Minibinder design against a PadR family transcriptional regulator

The target was a PadR family transcriptional regulator from Methanonatronarchaeia, possibly a single domain of it.

Target sequence: MNKKDLFNNLTRFFTLNLLEKEPMHGYKVMDRLEEILGKKPSPGQIYPLLRDMEEKGLIEISCVEGERKKKVYSLTDKGHKTNIELIKQFNDAVSRILEVQVDECSHCETMVFEGGLKEEVDDESLSFCCEYCYSHFLEEEV

Starting binder sequence: MSKAEKAFEELKEFVRKFYRKYQKNLREIHGSELDREEKRRLQEEFEFYYMVAVFKRLLKFVEVLEEEEEEEEEEEQ

In silico complex, binder last:
Amino acid sequence: MNKKDLFNNLTRFFTLNLLEKEPMHGYKVMDRLEEILGKKPSPGQIYPLLRDMEEKGLIEISCVEGERKKKVYSLTDKGHKTNIELIKQFNDAVSRILEVQVDECSHCETMVFEGGLKEEVDDESLSFCCEYCYSHFLEEEV
Amino acid sequence: MSKAEKAFEELKEFVRKFYRKYQKNLREIHGSELDREEKRRLQEEFEFYYMVAVFKRLLKFVEVLEEEEEEEEEEEQ
Repeated sequence: MNKKDLFNNLTRFFTLNLLEKEPMHGYKVMDRLEEILGKKPSPGQIYPLLRDMEEKGLIEISCVEGERKKKVYSLTDKGHKTNIELIKQFNDAVSRILEVQVDECSHCETMVFEGGLKEEVDDESLSFCCEYCYSHFLEEEV
Repeated sequence: MSKAEKAFEELKEFVRKFYRKYQKNLREIHGSELDREEKRRLQEEFEFYYMVAVFKRLLKFVEVLEEEEEEEEEEEQ
């Protein structure tokens, strides 16, 4: 993988992450990506990407009432599921980089590979990121 | 140790060190009196920033790999 391909993949990945938080205009997406990646994608880079994501059913477009020329991009259900899958791939990448096994916290679902807890619950060995998540997990089981 | 191998060791150290910061912040969130929805939102925000930090560092690592490849091509001429 070269730097250009990685940057394009990261641009795609973080566009999904941003739209998970709130619907956005294309200009806001570009501004937020500059904050994240340190380089602002041009309209010639971002709009073909957004079109491809819409064609794949990951995002949808609507118009802001009163301003019919402004497009607002938002995540579809498929886009949400794709974002979850990509976050799991990130965790797998961390596992491979560090050569460690990565578990998920049984309460908050964050990745755990050091500094956490393992507890026996109903004959299952469960992982927790911290003592507070373990306590909250036990409270919910009642 | 090659330039790429040194950069990879630095990437590993960065990822582990930044995870410890993330884990500490997450523990503070879960131990707070914030409600469940606010804890989830803050966790997602800290997870987002951790991913950003790791991917920025990964971009720097890939730059080193590309530089090493360019140096090898020049030496083969």

All structures and binding effects here were computed rather than measured, and they may be mistaken.

Round 1. Variant L26R/E66R was predicted to have far lower affinity and was dropped. In the starting binder, Leu26 on the first helix packed on target Thr110, while Glu66 on the second lay against target Asn2 and Lys3, hydrogen bonding to the Lys3 backbone. Arginine beside Lys3 could be repelled, but the variant had no reliable pose in which to check this.

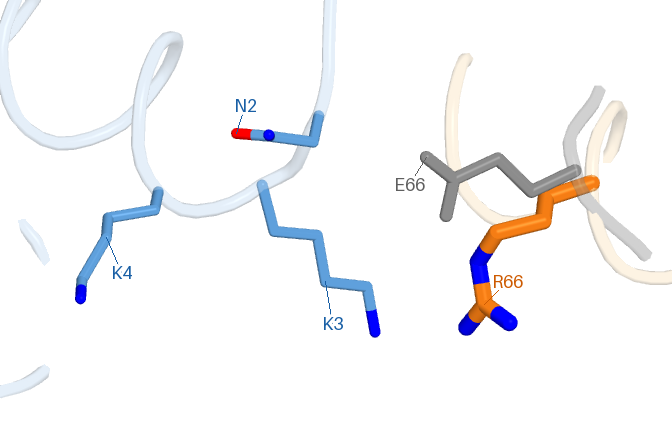
Binder mutation E66R near target Asn2, Lys3 and Lys4, with the old side chain gray, the new one orange and target residues blue. Throughout, dashed lines are the polar contacts of just the one model drawn; the text counts only contacts that most of the models share.

Round 2. As a result of Y22L/L59V, predicted affinity was essentially unchanged, and the starting design stayed. Binder Tyr22 gave up its hydrogen bond to target Thr110, but binder Glu47 formed one, perhaps compensating. Binder Leu59 had packed on target Leu6 and Leu10, whereas the shorter valine only grazed Leu10.

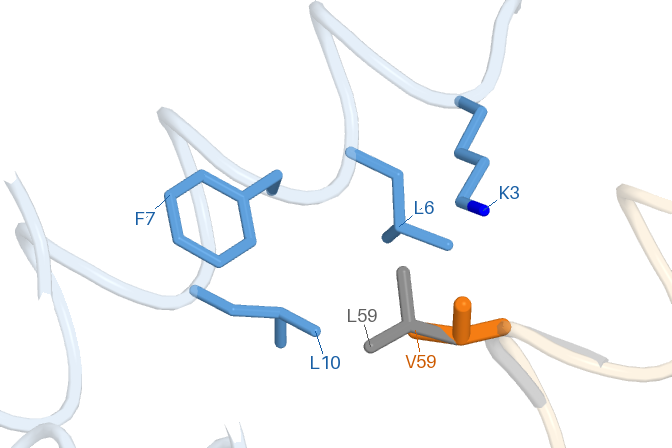
Binder mutation L59V near target Leu6, Phe7 and Leu10.

Round 3. The R20Y/L59K variant was modelled as binding far worse and was discarded. At binder position 20, a salt bridge to target Glu114 became a hydrogen bond and packing. Binder Lys59 left target Leu6 and Leu10 and merely brushed Leu37, and neighbouring binder contacts fell away. A charge probably suited that hydrophobic patch poorly.

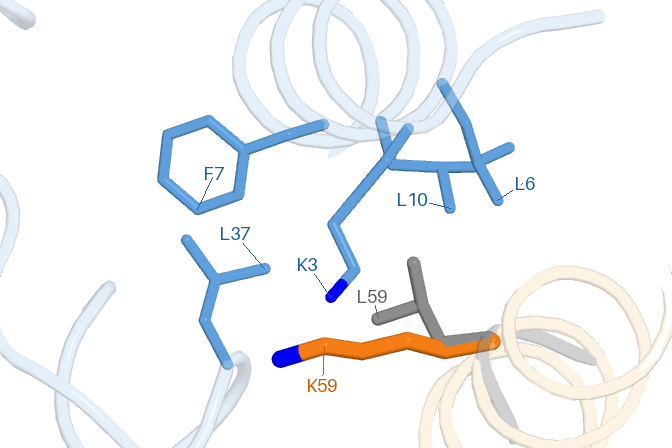
Binder mutation L59K near target Leu6, Leu10 and Leu37.

Round 4. For the H30I/L59I variant, predicted binding was worse, so it was set aside. Binder Ile30 kept the histidine's packing on target Cys108, Cys130 and Cys133, adding Tyr132 and a backbone hydrogen bond to His136. Binder Ile59 still packed on target Leu6 and Leu10. These contacts did not explain the decline.

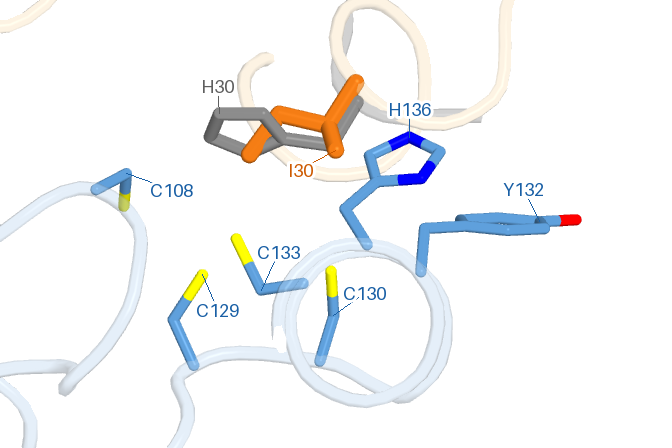
Binder mutation H30I near target Cys108, Cys130, Tyr132, Cys133 and His136.

Round 5. What Y19W/L59T did to predicted binding was weaken it greatly, and it was not kept. Binder Trp19 still packed along target Met111 to Phe113 but lost the tyrosine's hydrogen bond to the Met111 backbone. The small, polar binder Thr59 hardly reached target Leu6 and Leu10, and binder Leu58 and Val62 lost packing nearby. Either mutation could have been responsible.

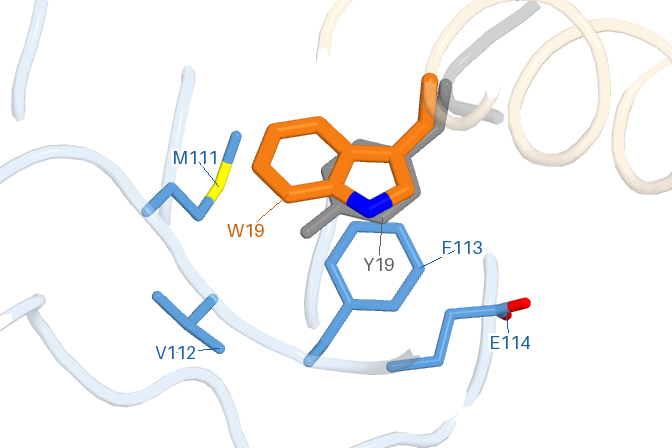
Binder mutation Y19W near target Met111, Val112, Phe113 and Glu114.

Round 6. In silico, M51Y/E66D lowered affinity and was rejected. Binder Tyr51 packed on target Phe13, Ile87 and Phe90, just as methionine had. Binder Asp66 kept the glutamate's charge but lost its hydrogen bond and scarcely touched target Lys3, suggesting that reach mattered there.

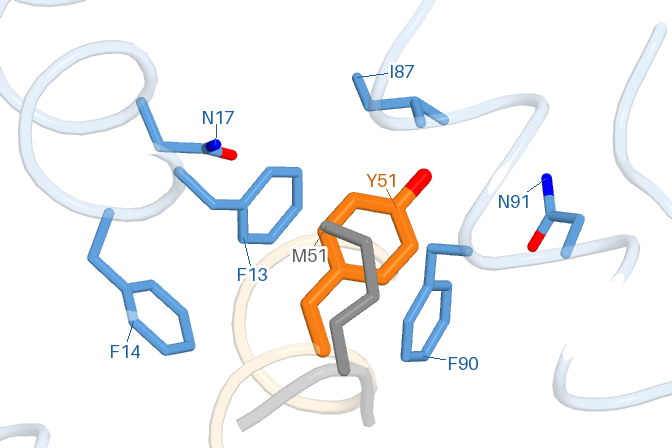
Binder mutation M51Y near target Phe13, Ile87 and Phe90.

Round 7. Variant G31L/F48S was predicted to be far weaker and went no further. Binder position 31 only skimmed target Tyr132, before and after. Binder Phe48 had lain against target Phe14, Asn17, Lys21 and Ile36, of which serine retained Phe14 and Ile36. Losing the ring's broad packing was the likelier cause.

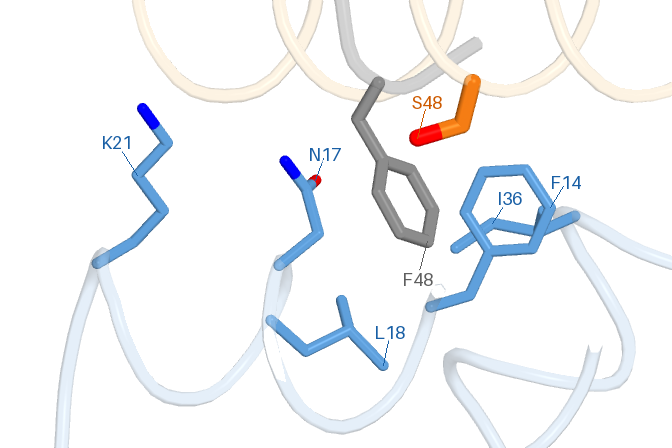
Binder mutation F48S near target Phe14, Asn17, Lys21 and Ile36.

Round 8. As a result of K56E/L59T, predicted affinity fell, and the starting design remained. Binder Lys56 had lightly touched target Glu35 and Ile36, but glutamate held no stable contact, possibly repelled by Glu35. Binder Thr59 lost the leucine's packing, and binder Leu58 and Val62 again came away from the target's N-terminal end.

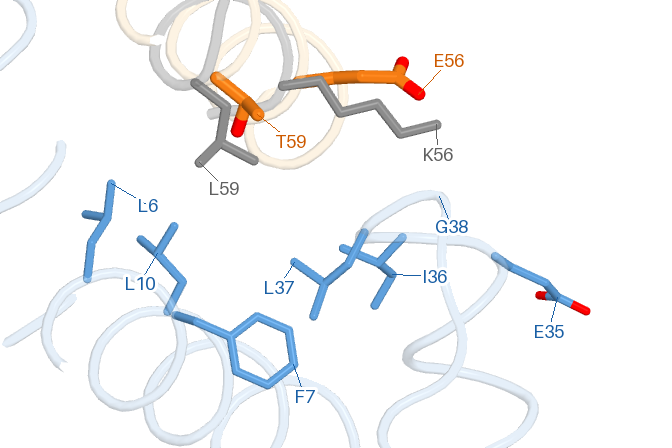
Binder mutations L59T and K56E near target Leu6, Leu10, Glu35 and Ile36.

Round 9. The R16D/R36E variant was modelled as binding worse and was dropped. Binder Arg16 and Arg36 had formed salt bridges with target Glu114 and Glu140, respectively. Reversing the charges removed both and put binder Asp16 close to the like charge of Glu114, whose bridge to binder Arg20 also disappeared. These acidic sites seemed to prefer positive partners.

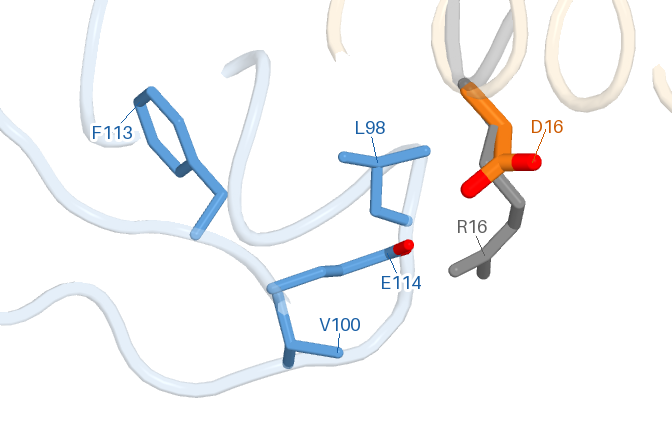
Binder mutation R16D near target Leu98 and Glu114.

Round 10. For the R27Y/K56I variant, predicted binding was weaker, and it was passed over. Binder Tyr27 preserved the arginine's packing on target Cys130 and Tyr132 but replaced the salt bridge to Glu131 with a hydrogen bond. Binder Ile56 only grazed target Ile36. Removing positive charge beside target glutamates may have been costly at either site.

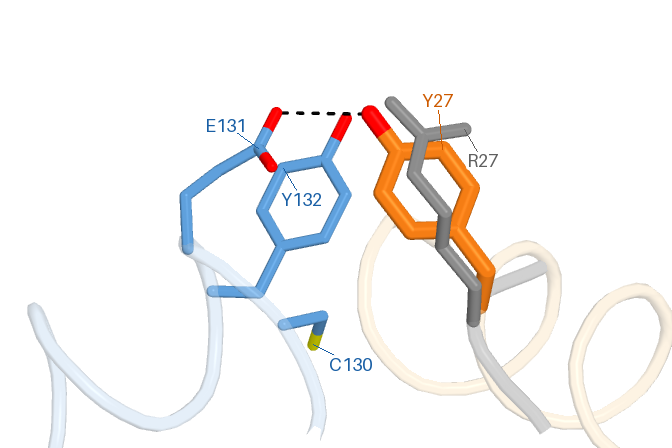
Binder mutation R27Y near target Cys130, Glu131 and Tyr132.

Round 11. What Q43P/K56H did to predicted binding was weaken it sharply, so it was discarded. Binder Gln43 had packed on target Cys108 and hydrogen bonded to its backbone. Proline did neither and may have distorted the second helix. Binder His56 gained a hydrogen bond to the target's Ile36 backbone and packing on Leu37, making the proline the likelier culprit.

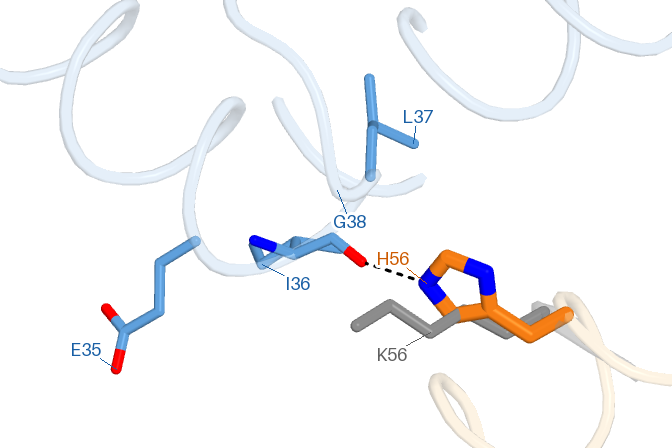
Binder mutation K56H near target Glu35, Ile36 and Leu37.

Round 12. In silico, L11E/F48Y greatly lowered affinity and was not retained. Binder Glu11 lost the leucine's hydrophobic contact with target Ile97. Binder Tyr48 kept target Ile36 and reached Leu18 but left Phe14, Asn17 and Lys21, as though the added hydroxyl had displaced the ring. Both changes may have contributed.

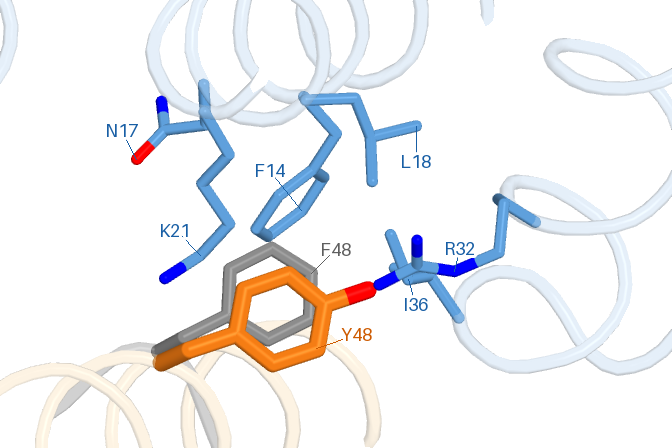
Binder mutation F48Y near target Phe14, Asn17, Leu18, Lys21 and Ile36.

Round 13. Variant A4G/M51R was predicted to have higher affinity and became the best design so far. Binder position 4 had no stable target contact either way. Binder Arg51 kept the methionine's packing on target Phe13, Ile87 and Phe90, added Phe14 and hydrogen bonded to Asn17. Its long chain plausibly served the hydrophobic surface while its tip found a polar partner, though it was never tested alone.

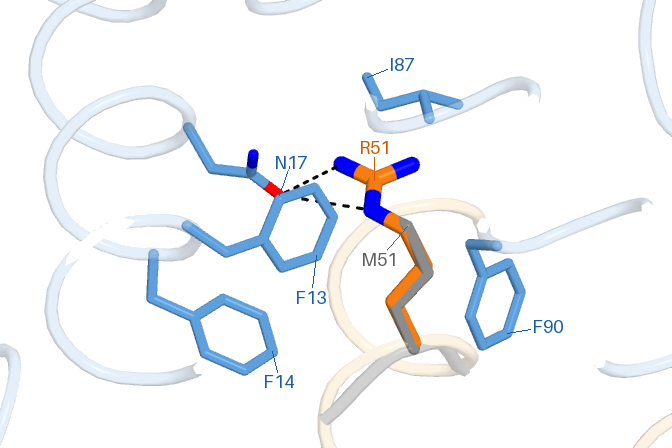
Binder mutation M51R near target Phe13, Phe14, Asn17, Ile87 and Phe90.

Round 14. As a result of F55A/K56R, predicted affinity rose, and both mutations were carried forward with A4G/M51R. Binder Ala55 kept target Leu10 and Phe14 but gave up Phe13 and Phe90, which binder Arg51 also covered. Binder Arg56 packed on target Ile36, as lysine by then did, and added hydrogen bonds to the Glu35 and Ile36 backbone. Those bonds may have helped, as may relief of crowding beside Arg51, but the effects were not separated.

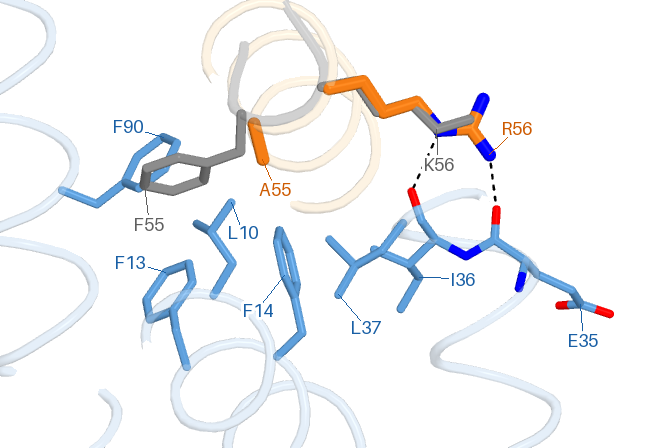
Binder mutations F55A and K56R near target Leu10, Phe13, Phe14, Glu35, Ile36 and Phe90.

Round 15. The Y50N/E66R variant was modelled as binding worse than the best design so far and was dropped. Binder Tyr50 had packed on target Met111 and Phe113, and the small, polar asparagine lost both. Binder Arg66 lost hold of target Asn2 and Lys3, consistent with that site favoring a long acidic side chain.

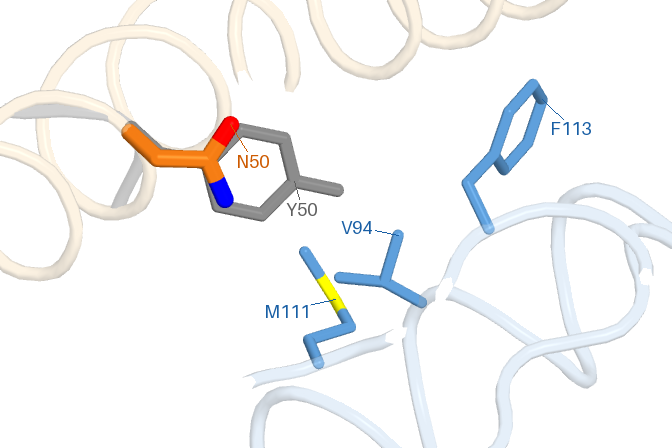
Binder mutation Y50N near target Val94, Met111 and Phe113.

Round 16. For the Q23R/L58M variant, predicted binding was about the same, and it was not adopted. Binder Arg23 kept the glutamine's hydrogen bond to the target's Glu114 backbone and added one to that of Cys129. Binder Met58 packed on target Leu6, Phe90 and Ile97, where leucine had only brushed Leu6 and Ile97. Why the extra contacts brought no clear gain was not evident.

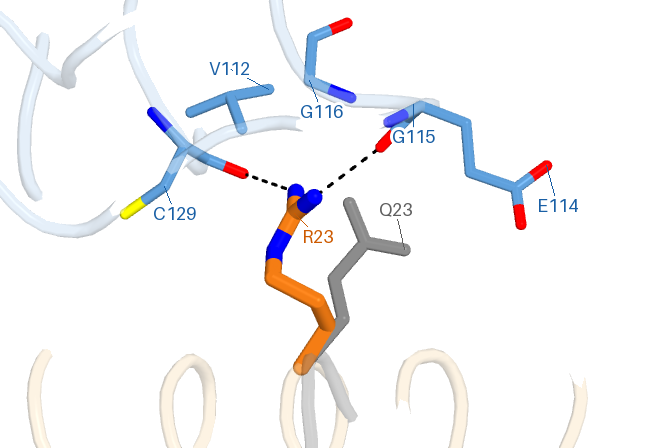
Binder mutation Q23R near target Glu114, Gly115 and Cys129.

The best design overall was A4G/M51R/F55A/K56R, from round 14. It was predicted to bind far better than the starting design, with a confidently modelled interface.

Final binder sequence: MSKGEKAFEELKEFVRKFYRKYQKNLREIHGSELDREEKRRLQEEFEFYYRVAVARRLLKFVEVLEEEEEEEEEEEQ

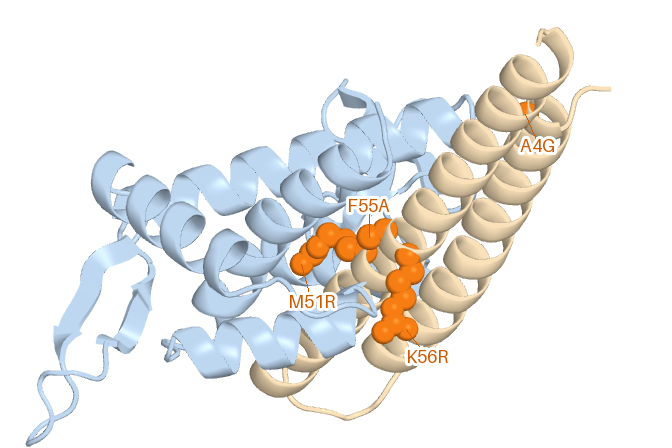
The final complex, with the target pale blue, the binder pale orange and side chains that differ from the start as orange spheres.

Since mutations came in pairs, preferences at single positions remained inferences. On the binder's second helix, the predictions favored Phe48 against target Phe14 and Ile36, aromatic Tyr50 against Met111 and Phe113, and a hydrophobic residue at 59 facing Leu6 and Leu10, with leucine retained and valine tolerated. They also favored Arg51 reaching across the target's phenylalanines to Asn17, together with a small Ala55 and an Arg56 bonding to the target backbone at Glu35 and Ile36. Binder Gln43 supplied a hydrogen bond to target Cys108.

On the binder's first helix, the favored pattern was hydrophobic Leu11 against target Ile97 and Tyr19 bonding to the target backbone around Phe113. Charges were best kept complementary, with binder Arg16, Arg27 and Arg36 facing target Glu114, Glu131 and Glu140, respectively, and binder Glu66 beside target Lys3.

The predictions argued against charged or polar replacements at binder positions 11 and 59, serine or tyrosine at 48, proline at 43, reversed charges at 16, 36, 56 or 66, and a shorter acid at 66. Added contacts alone did not guarantee better predicted binding.